# Fitting a minibinder to a DUF779 domain-containing protein

A glutamate, lodged on a strand among aromatic and aliphatic side chains, marks this site on a DUF779 domain-containing protein from Actinomycetes. A 63-residue minibinder faces it with two helices. All structures and outcomes here are computed, with each mutation's effect inferred from prediction rather than measurement.

Target: MDPRTLTPRERAVLDALLAAADADGLHTQAGLVRVVEGCPCGCPTIGFTEAAGRRMTVAVDATVTGTHDTLFLYTFDGELGGIEYAAIDERPAEFPAPERLEITVPHTRQ

Starting binder: SNKERRVIPILENFIKLKEEKGFSDEEILELANKLAEKYGFEKVESMEIDDKGEVDVEVKPKQ

Co-folded model of the target and the binder:
């Protein structure tokens, strides 16, 4: 496992998701994270830390405009966990540009 | 299992988002099955969505 910095596209997507989340604690972490886990299938999914038995919490959702594909930012007990890409229609090697994302925050108060 | 513990929230979140977008239960199940296969499961074994959009799923492991 070789930690790496985020690519410009990965950084742009993370920043866009965090801007929607309005979560101060997560913004601080965003400058510190490295990619430590990728998807063997070749999809853009990235992990920033191991779950270590912790429960995943979805912090921000996005739909990729014009597709059934989604992605979301998740945390483990308030620690940035990663960005999951749920590939249904497309098989991209990198995240779509932020302009293609319809971003929403999951409502625990829905 | 630990794999289920991680993947079930992913599937539930996906299903909830599609329900909000107005997909039928049949369409959602088809899409969710494709996603479950990506994560190493055979299929979504049960999917329940209540009137408030809360989702409960069970997955079938591969043999």

Each round mutates the incumbent, the best design so far, and is judged against it. Mutations always belong to the binder.

## Round 1: K38Y

Lys38, on binder helix 2, forms a salt bridge with target Glu84 and a hydrogen bond to the Tyr85 backbone. K38Y is predicted to be affinity-enhancing and becomes the incumbent. The tyrosine rests against target Ala87 and Arg91, and covering this loop apparently outweighs the lost bonds.

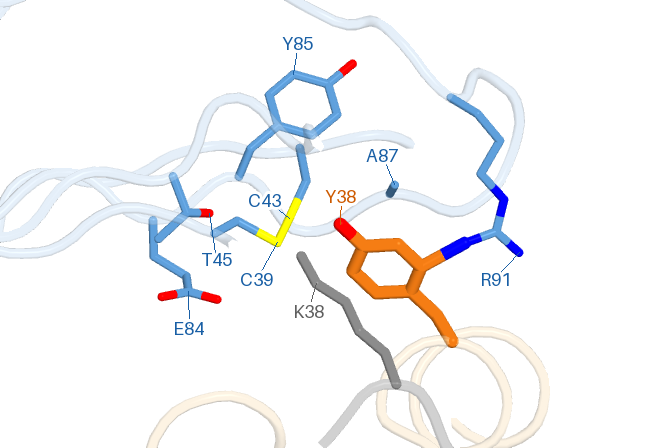
K38Y near target Glu84, Ala87 and Arg91, with the old side chain gray, the new one orange and target residues blue. These views use one predicted model apiece and draw its polar contacts as dashes; the discussion ignores those that don't recur across predictions.

## Round 2: L35K/Y39M

Binder Leu35 lies against target Ala86 and Ile88, while Tyr39 hydrogen-bonds to target Glu84. Introduced into the incumbent, L35K/Y39M produces a large predicted loss in binding. No reliable pose emerges. Putting charge on a nonpolar patch and removing the glutamate's partner could both contribute.

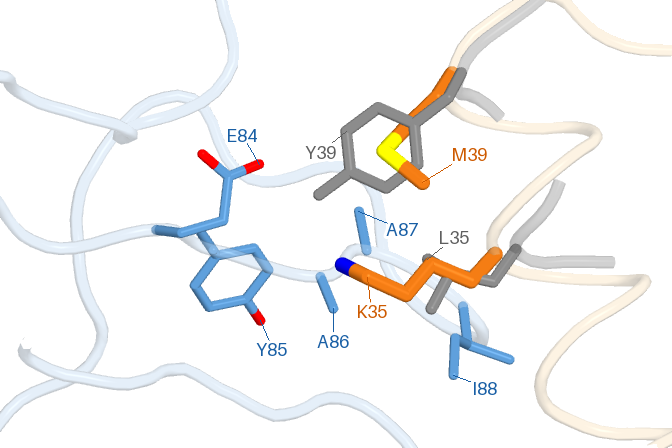
L35K/Y39M beside target Glu84, Ala86 and Ile88.

## Round 3: E20D/L31I

Binder Glu20 grazes target His107, and Leu31 contacts target His68. The E20D/L31I change seems to hurt modelled binding badly. Both new residues touch those same histidines, but the pose shifts: binder Asn13 loses its bond to target Asp61, and binder Phe14 leaves Thr70 and Ile88. Isoleucine's branching or aspartate's weaker helix preference may be responsible.

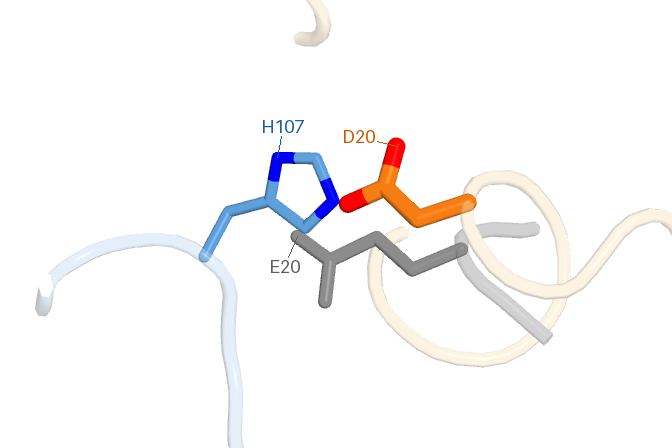
E20D near target His107, with the old binder laid onto the new pose.

## Round 4: F14S/K16R

Phe14, on binder helix 1, spans target Thr70 and Ile88; Lys16 has no persistent partner. The computed effect of F14S/K16R on binding is strongly detrimental. Ser14 only brushes target Asp61, and Arg16 finds no steady contact. Losing the ring is the likelier cause, though it is not tested alone.

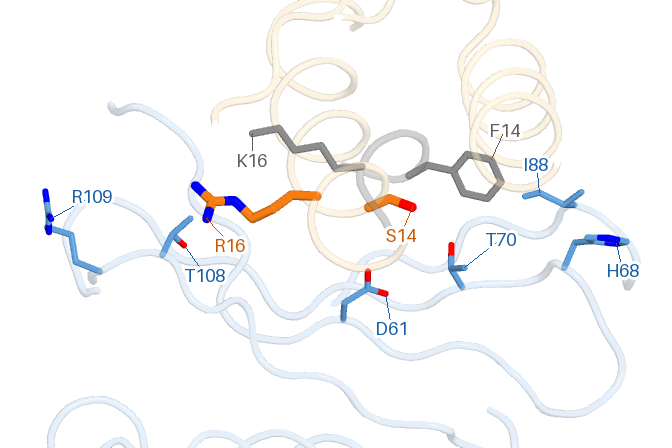
F14S/K16R with target Asp61, Thr70 and Ile88.

## Round 5: N13Y/L17H

Binder Asn13 touches target Val58 and hydrogen-bonds to Asp61, while Leu17 covers target Asp61 and Thr70. N13Y/L17H is predicted to weaken binding greatly. The binder's placement becomes uncertain, perhaps because two rings fit poorly where a small amide and a leucine sat.

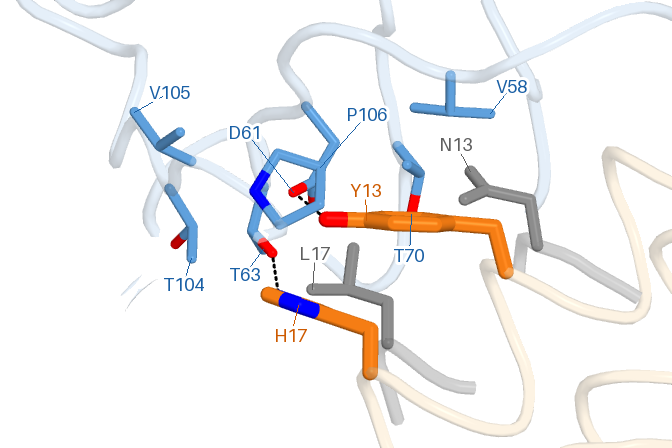
N13Y/L17H facing target Val58, Asp61 and Thr70.

## Round 6: P9V/Y39K

Binder Pro9 leans on target Met56, and Tyr39 hydrogen-bonds to target Glu84. The P9V/Y39K mutant should, by prediction, bind more avidly than the incumbent, and both mutations are carried forward.

Val9 keeps the Met56 contact, while Lys39 makes the Glu84 salt bridge and Tyr85 backbone bond that Lys38 once supplied. Binder Arg6 also gains contact with target Met56 and a bond to Tyr74, and Tyr38 reaches target Cys43. Restoring the charge pair may help, as may removing a proline from helix 1; the credit cannot be divided.

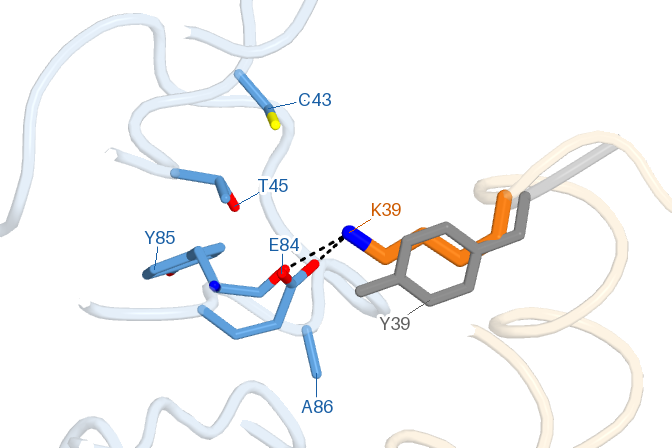
Y39K beside target Glu84 and Tyr85.

## Round 7: K39R

Binder Lys39 now engages target Glu84 and the Tyr85 backbone. K39R is predicted to be affinity-lowering. Arginine makes both of the same interactions, so the contacts do not explain the loss.

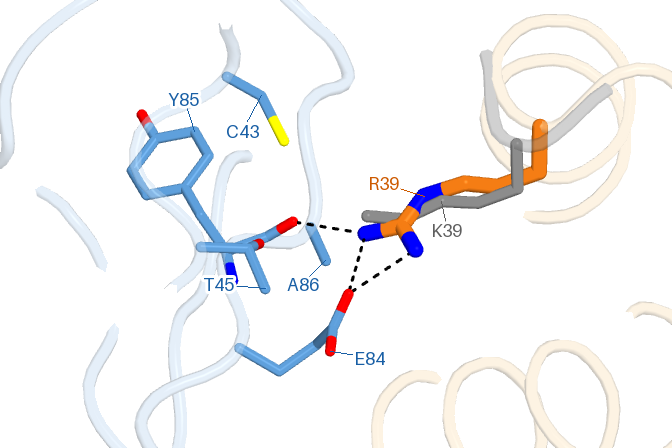
K39R beside target Glu84 and Tyr85.

## Round 8: I10V/F14S

Binder Ile10 sits against target Phe72 and Glu84, and Phe14 against target Thr70 and Ile88. In the incumbent, I10V/F14S produces a steep drop in computed binding. No trustworthy arrangement is found. Shrinking both side chains probably leaves too little nonpolar surface at the center of the interface.

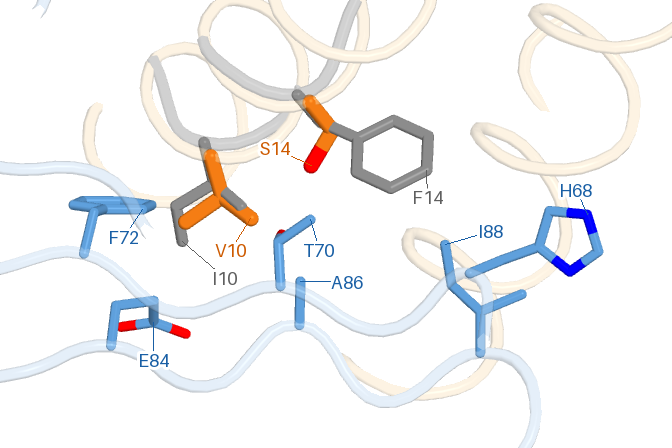
I10V/F14S with target Thr70, Phe72, Glu84 and Ile88.

## Round 9: I10D

Binder Ile10, the neighbor of target Phe72 and Glu84, changes alone. I10D seems to hurt predicted binding severely. The aspartate presses its negative charge against Glu84, and binder Asn13, Lys21 and Lys39 lose their bonds to target Asp61, Glu102 and Tyr85, respectively. Repulsion and lost hydrophobic packing likely act together.

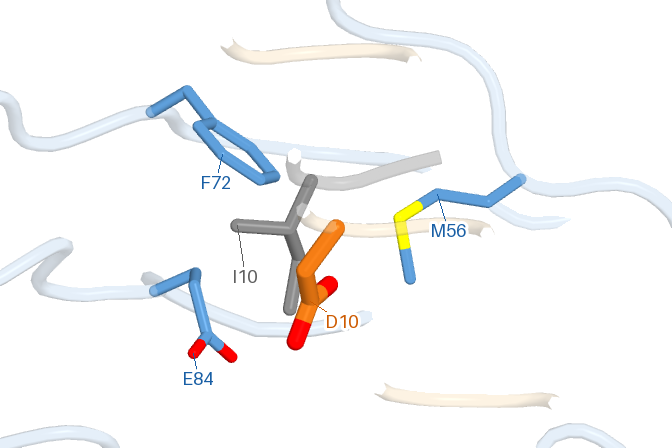
I10D near target Met56, Phe72 and Glu84.

## Round 10: K21P

Binder Lys21 forms a salt bridge with target Glu102. The modelled effect of K21P is highly unfavorable, and the complex has no dependable pose. Proline removes the charge and cannot donate a backbone hydrogen bond, so it may also distort the end of helix 1.

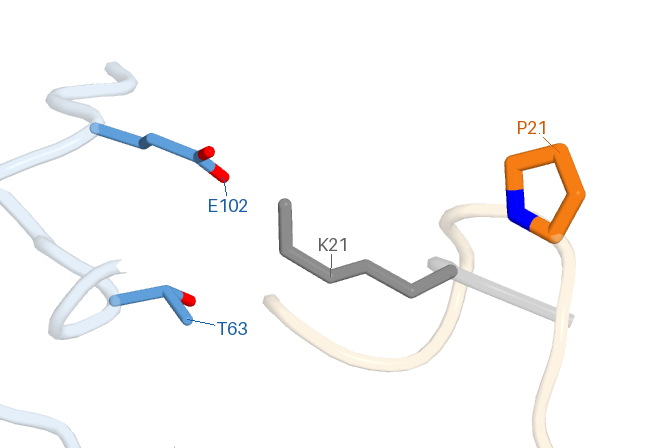
K21P near target Thr63 and Glu102, with the variant laid onto the earlier pose.

## Round 11: K3Y/L17Q

Binder Lys3 has no regular target contact, whereas Leu17 covers target Asp61 and Thr70. K3Y/L17Q weakens predicted binding. Tyr3 remains unengaged; Gln17 keeps leucine's contacts and adds hydrogen bonds to target Asp61 and Thr63. Binder Tyr38, however, loses target Cys43, and Lys39 its Tyr85 bond. The new bonds may not repay the cost of pulling an amide out of water.

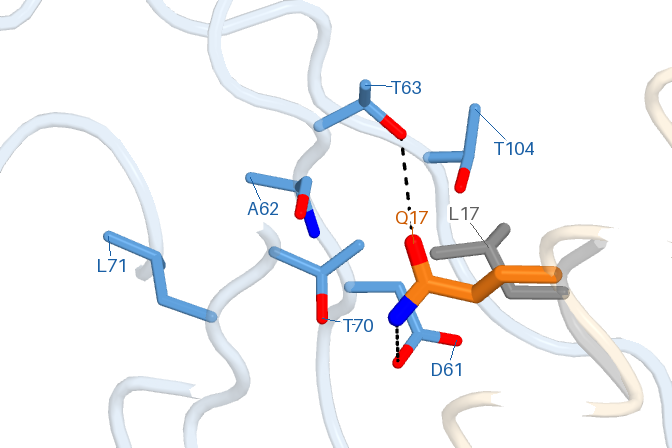
L17Q with target Asp61, Thr63 and Thr70.

## Round 12: F23S

Phe23, in the loop between the binder's helices, touches target His68. The F23S mutant is expected to bind about as well as the incumbent, which stays. Serine gives up the contact, suggesting that this peripheral packing contributes little.

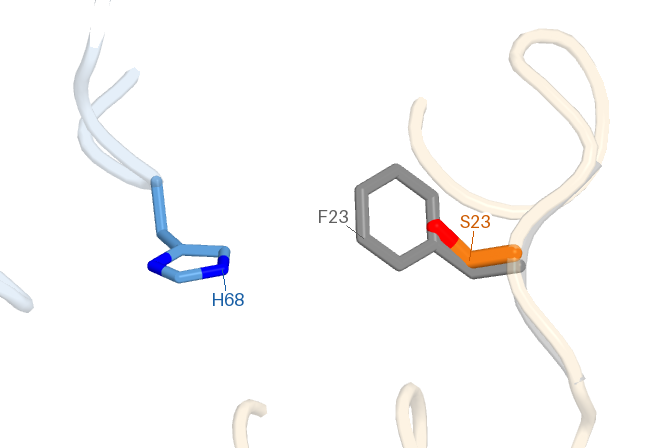
F23S near target His68.

## Round 13: N33Q/Y38N

Binder Asn33 makes no lasting target contact, while Tyr38 lies against target Cys41, Cys43, Ala87 and Arg91. N33Q/Y38N is predicted to be affinity-enhancing and becomes the incumbent.

Gln33 also stays clear of the target, but Asn38 hydrogen-bonds to the Ala87 backbone and to Arg91. Both tyrosine and asparagine engage this loop, and the amide may suit its polar groups better. Glutamine could also contribute by steadying helix 2.

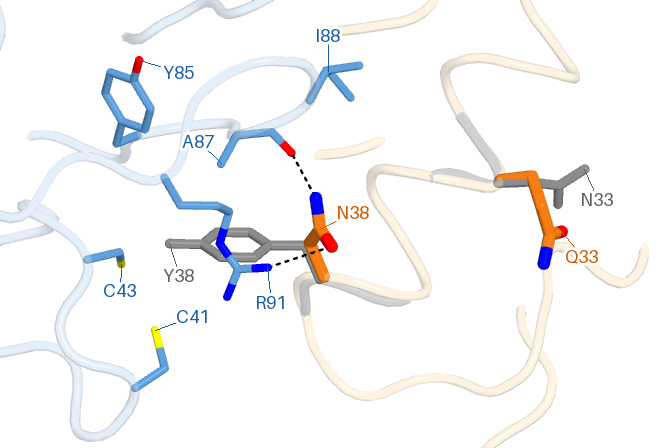
N33Q/Y38N with target Cys43, Ala87 and Arg91.

## Round 14: R5N/K18L

Binder Arg5 skims target Gly53, and Lys18 touches target His68 and bonds to its backbone. Introduced into the incumbent, R5N/K18L produces essentially no net change in predicted binding and is not retained. Neither replacement holds a target contact. Binder Val9 gains target Arg55, and Leu17 and Lys21 gain target Thr63, which may compensate.

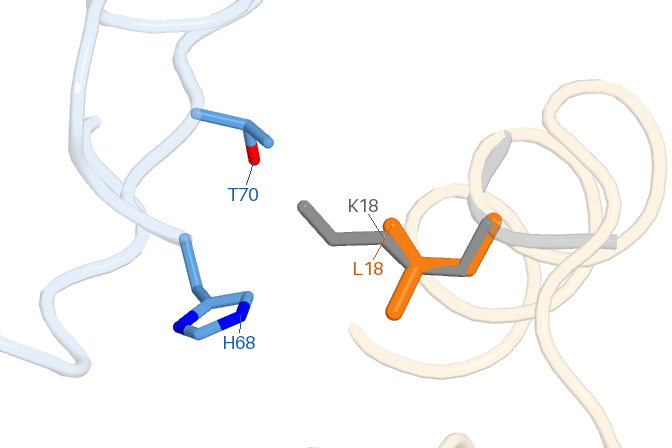
K18L near target His68 and Thr70.

## Round 15: F14H/K18E

Binder Phe14 covers target Thr70 and Ile88, and Lys18 bonds to the target's His68 backbone. The F14H/K18E change seems to hurt computed binding greatly. In a shifted pose, His14 keeps phenylalanine's partners and bonds to the His68 backbone, Glu18 disengages, and binder Leu31 meets target Ile88. Since round 14 tolerates losing Lys18, the more polar ring or the added negative charge is the likelier culprit.

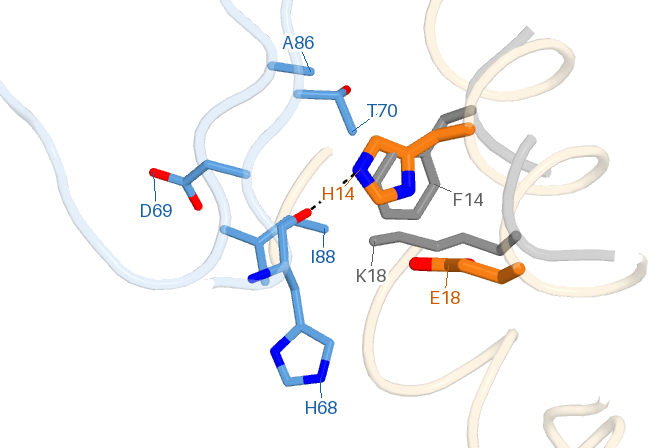
F14H/K18E with target His68, Thr70 and Ile88.

## Round 16: F14Y/L35R

Binder Phe14 and Leu35 share target Ile88, and also touch Thr70 and Ala86, respectively. The predicted effect of F14Y/L35R is severely detrimental. The binder cannot be placed with any assurance. A hydroxyl and a positive charge both seem ill suited to this nonpolar patch, though their effects are not separated.

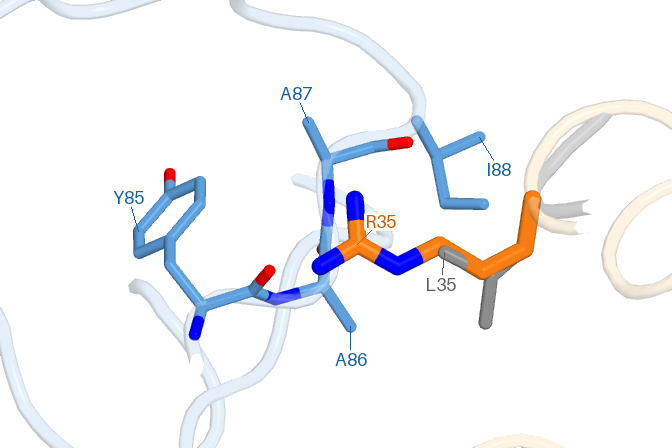
L35R near target Ala86 and Ile88, with the variant laid onto the earlier pose.

## Round 17: N2A

Asn2, at the start of binder helix 1, has no stable target contact. N2A weakens modelled binding. Alanine has no steady partner either, so the interface offers no explanation.

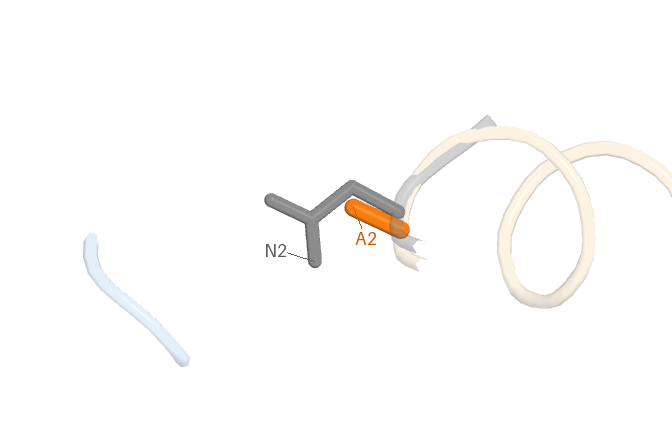
N2A, with no target residue close enough to be drawn.

## Round 18: I10R/E12K

Binder Ile10 contacts target Phe72 and Glu84, while Glu12 has no consistent partner. The I10R/E12K mutant is expected to bind far less avidly than the incumbent, and no convincing pose results. Arginine might seem a natural match for Glu84, but this position probably needs a compact hydrophobic side chain. Lys12 may share the blame.

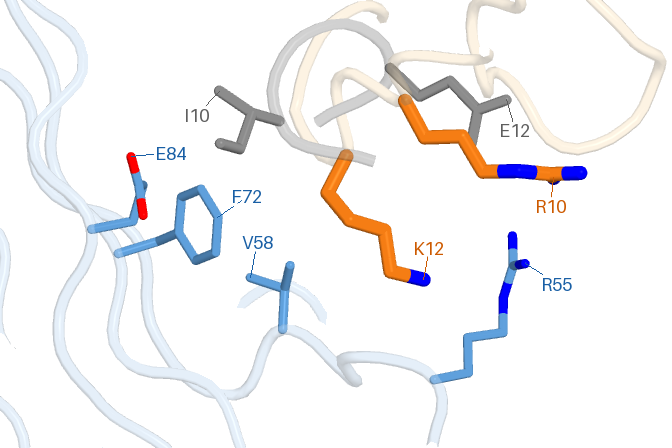
I10R/E12K near target Arg55, Phe72 and Glu84, with the variant laid onto the earlier pose.

## The resulting design

The best design comes from round 13 and carries P9V/N33Q/K38N/Y39K relative to the start. It is predicted to bind far better than the starting binder, with a confidently modelled interface.

Final binder: SNKERRVIVILENFIKLKEEKGFSDEEILELAQKLAENKGFEKVESMEIDDKGEVDVEVKPKQ

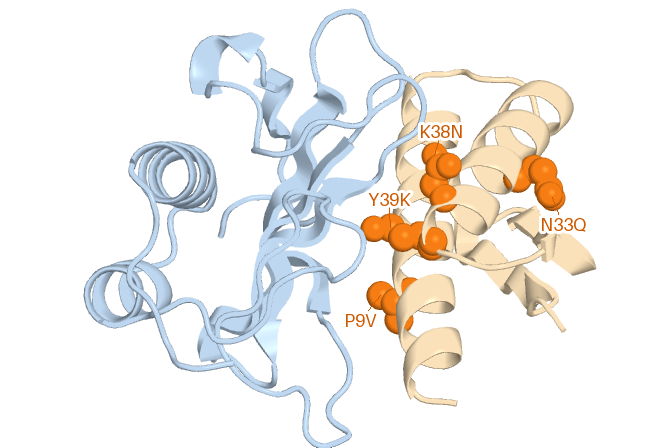
The whole final complex, target pale blue and binder pale orange, with side chains that differ from the start as orange spheres.

## What the target wants

The predictions favor a hydrophobic center: binder Ile10 against target Phe72, Phe14 across Thr70 and Ile88, Leu35 on Ala86 and Ile88, and Leu17 over Asp61 and Thr70. Every variant altering these positions fares worse, although only position 10 is tested alone.

Around that center, they favor well-placed polar groups. Binder Arg6 and Lys39 pair with target Glu84, with lysine preferred to arginine at 39. Binder Asn13 bonds to target Asp61, and Asn38 to the Ala87 backbone and Arg91. The contacts that binder positions 18 and 23 make with target His68 appear more negotiable.

The models argue against an acid beside Glu84, charged or undersized side chains in the hydrophobic center, and proline within helix 1. They also caution that extra hydrogen bonds and conservative substitutions do not guarantee a better fit.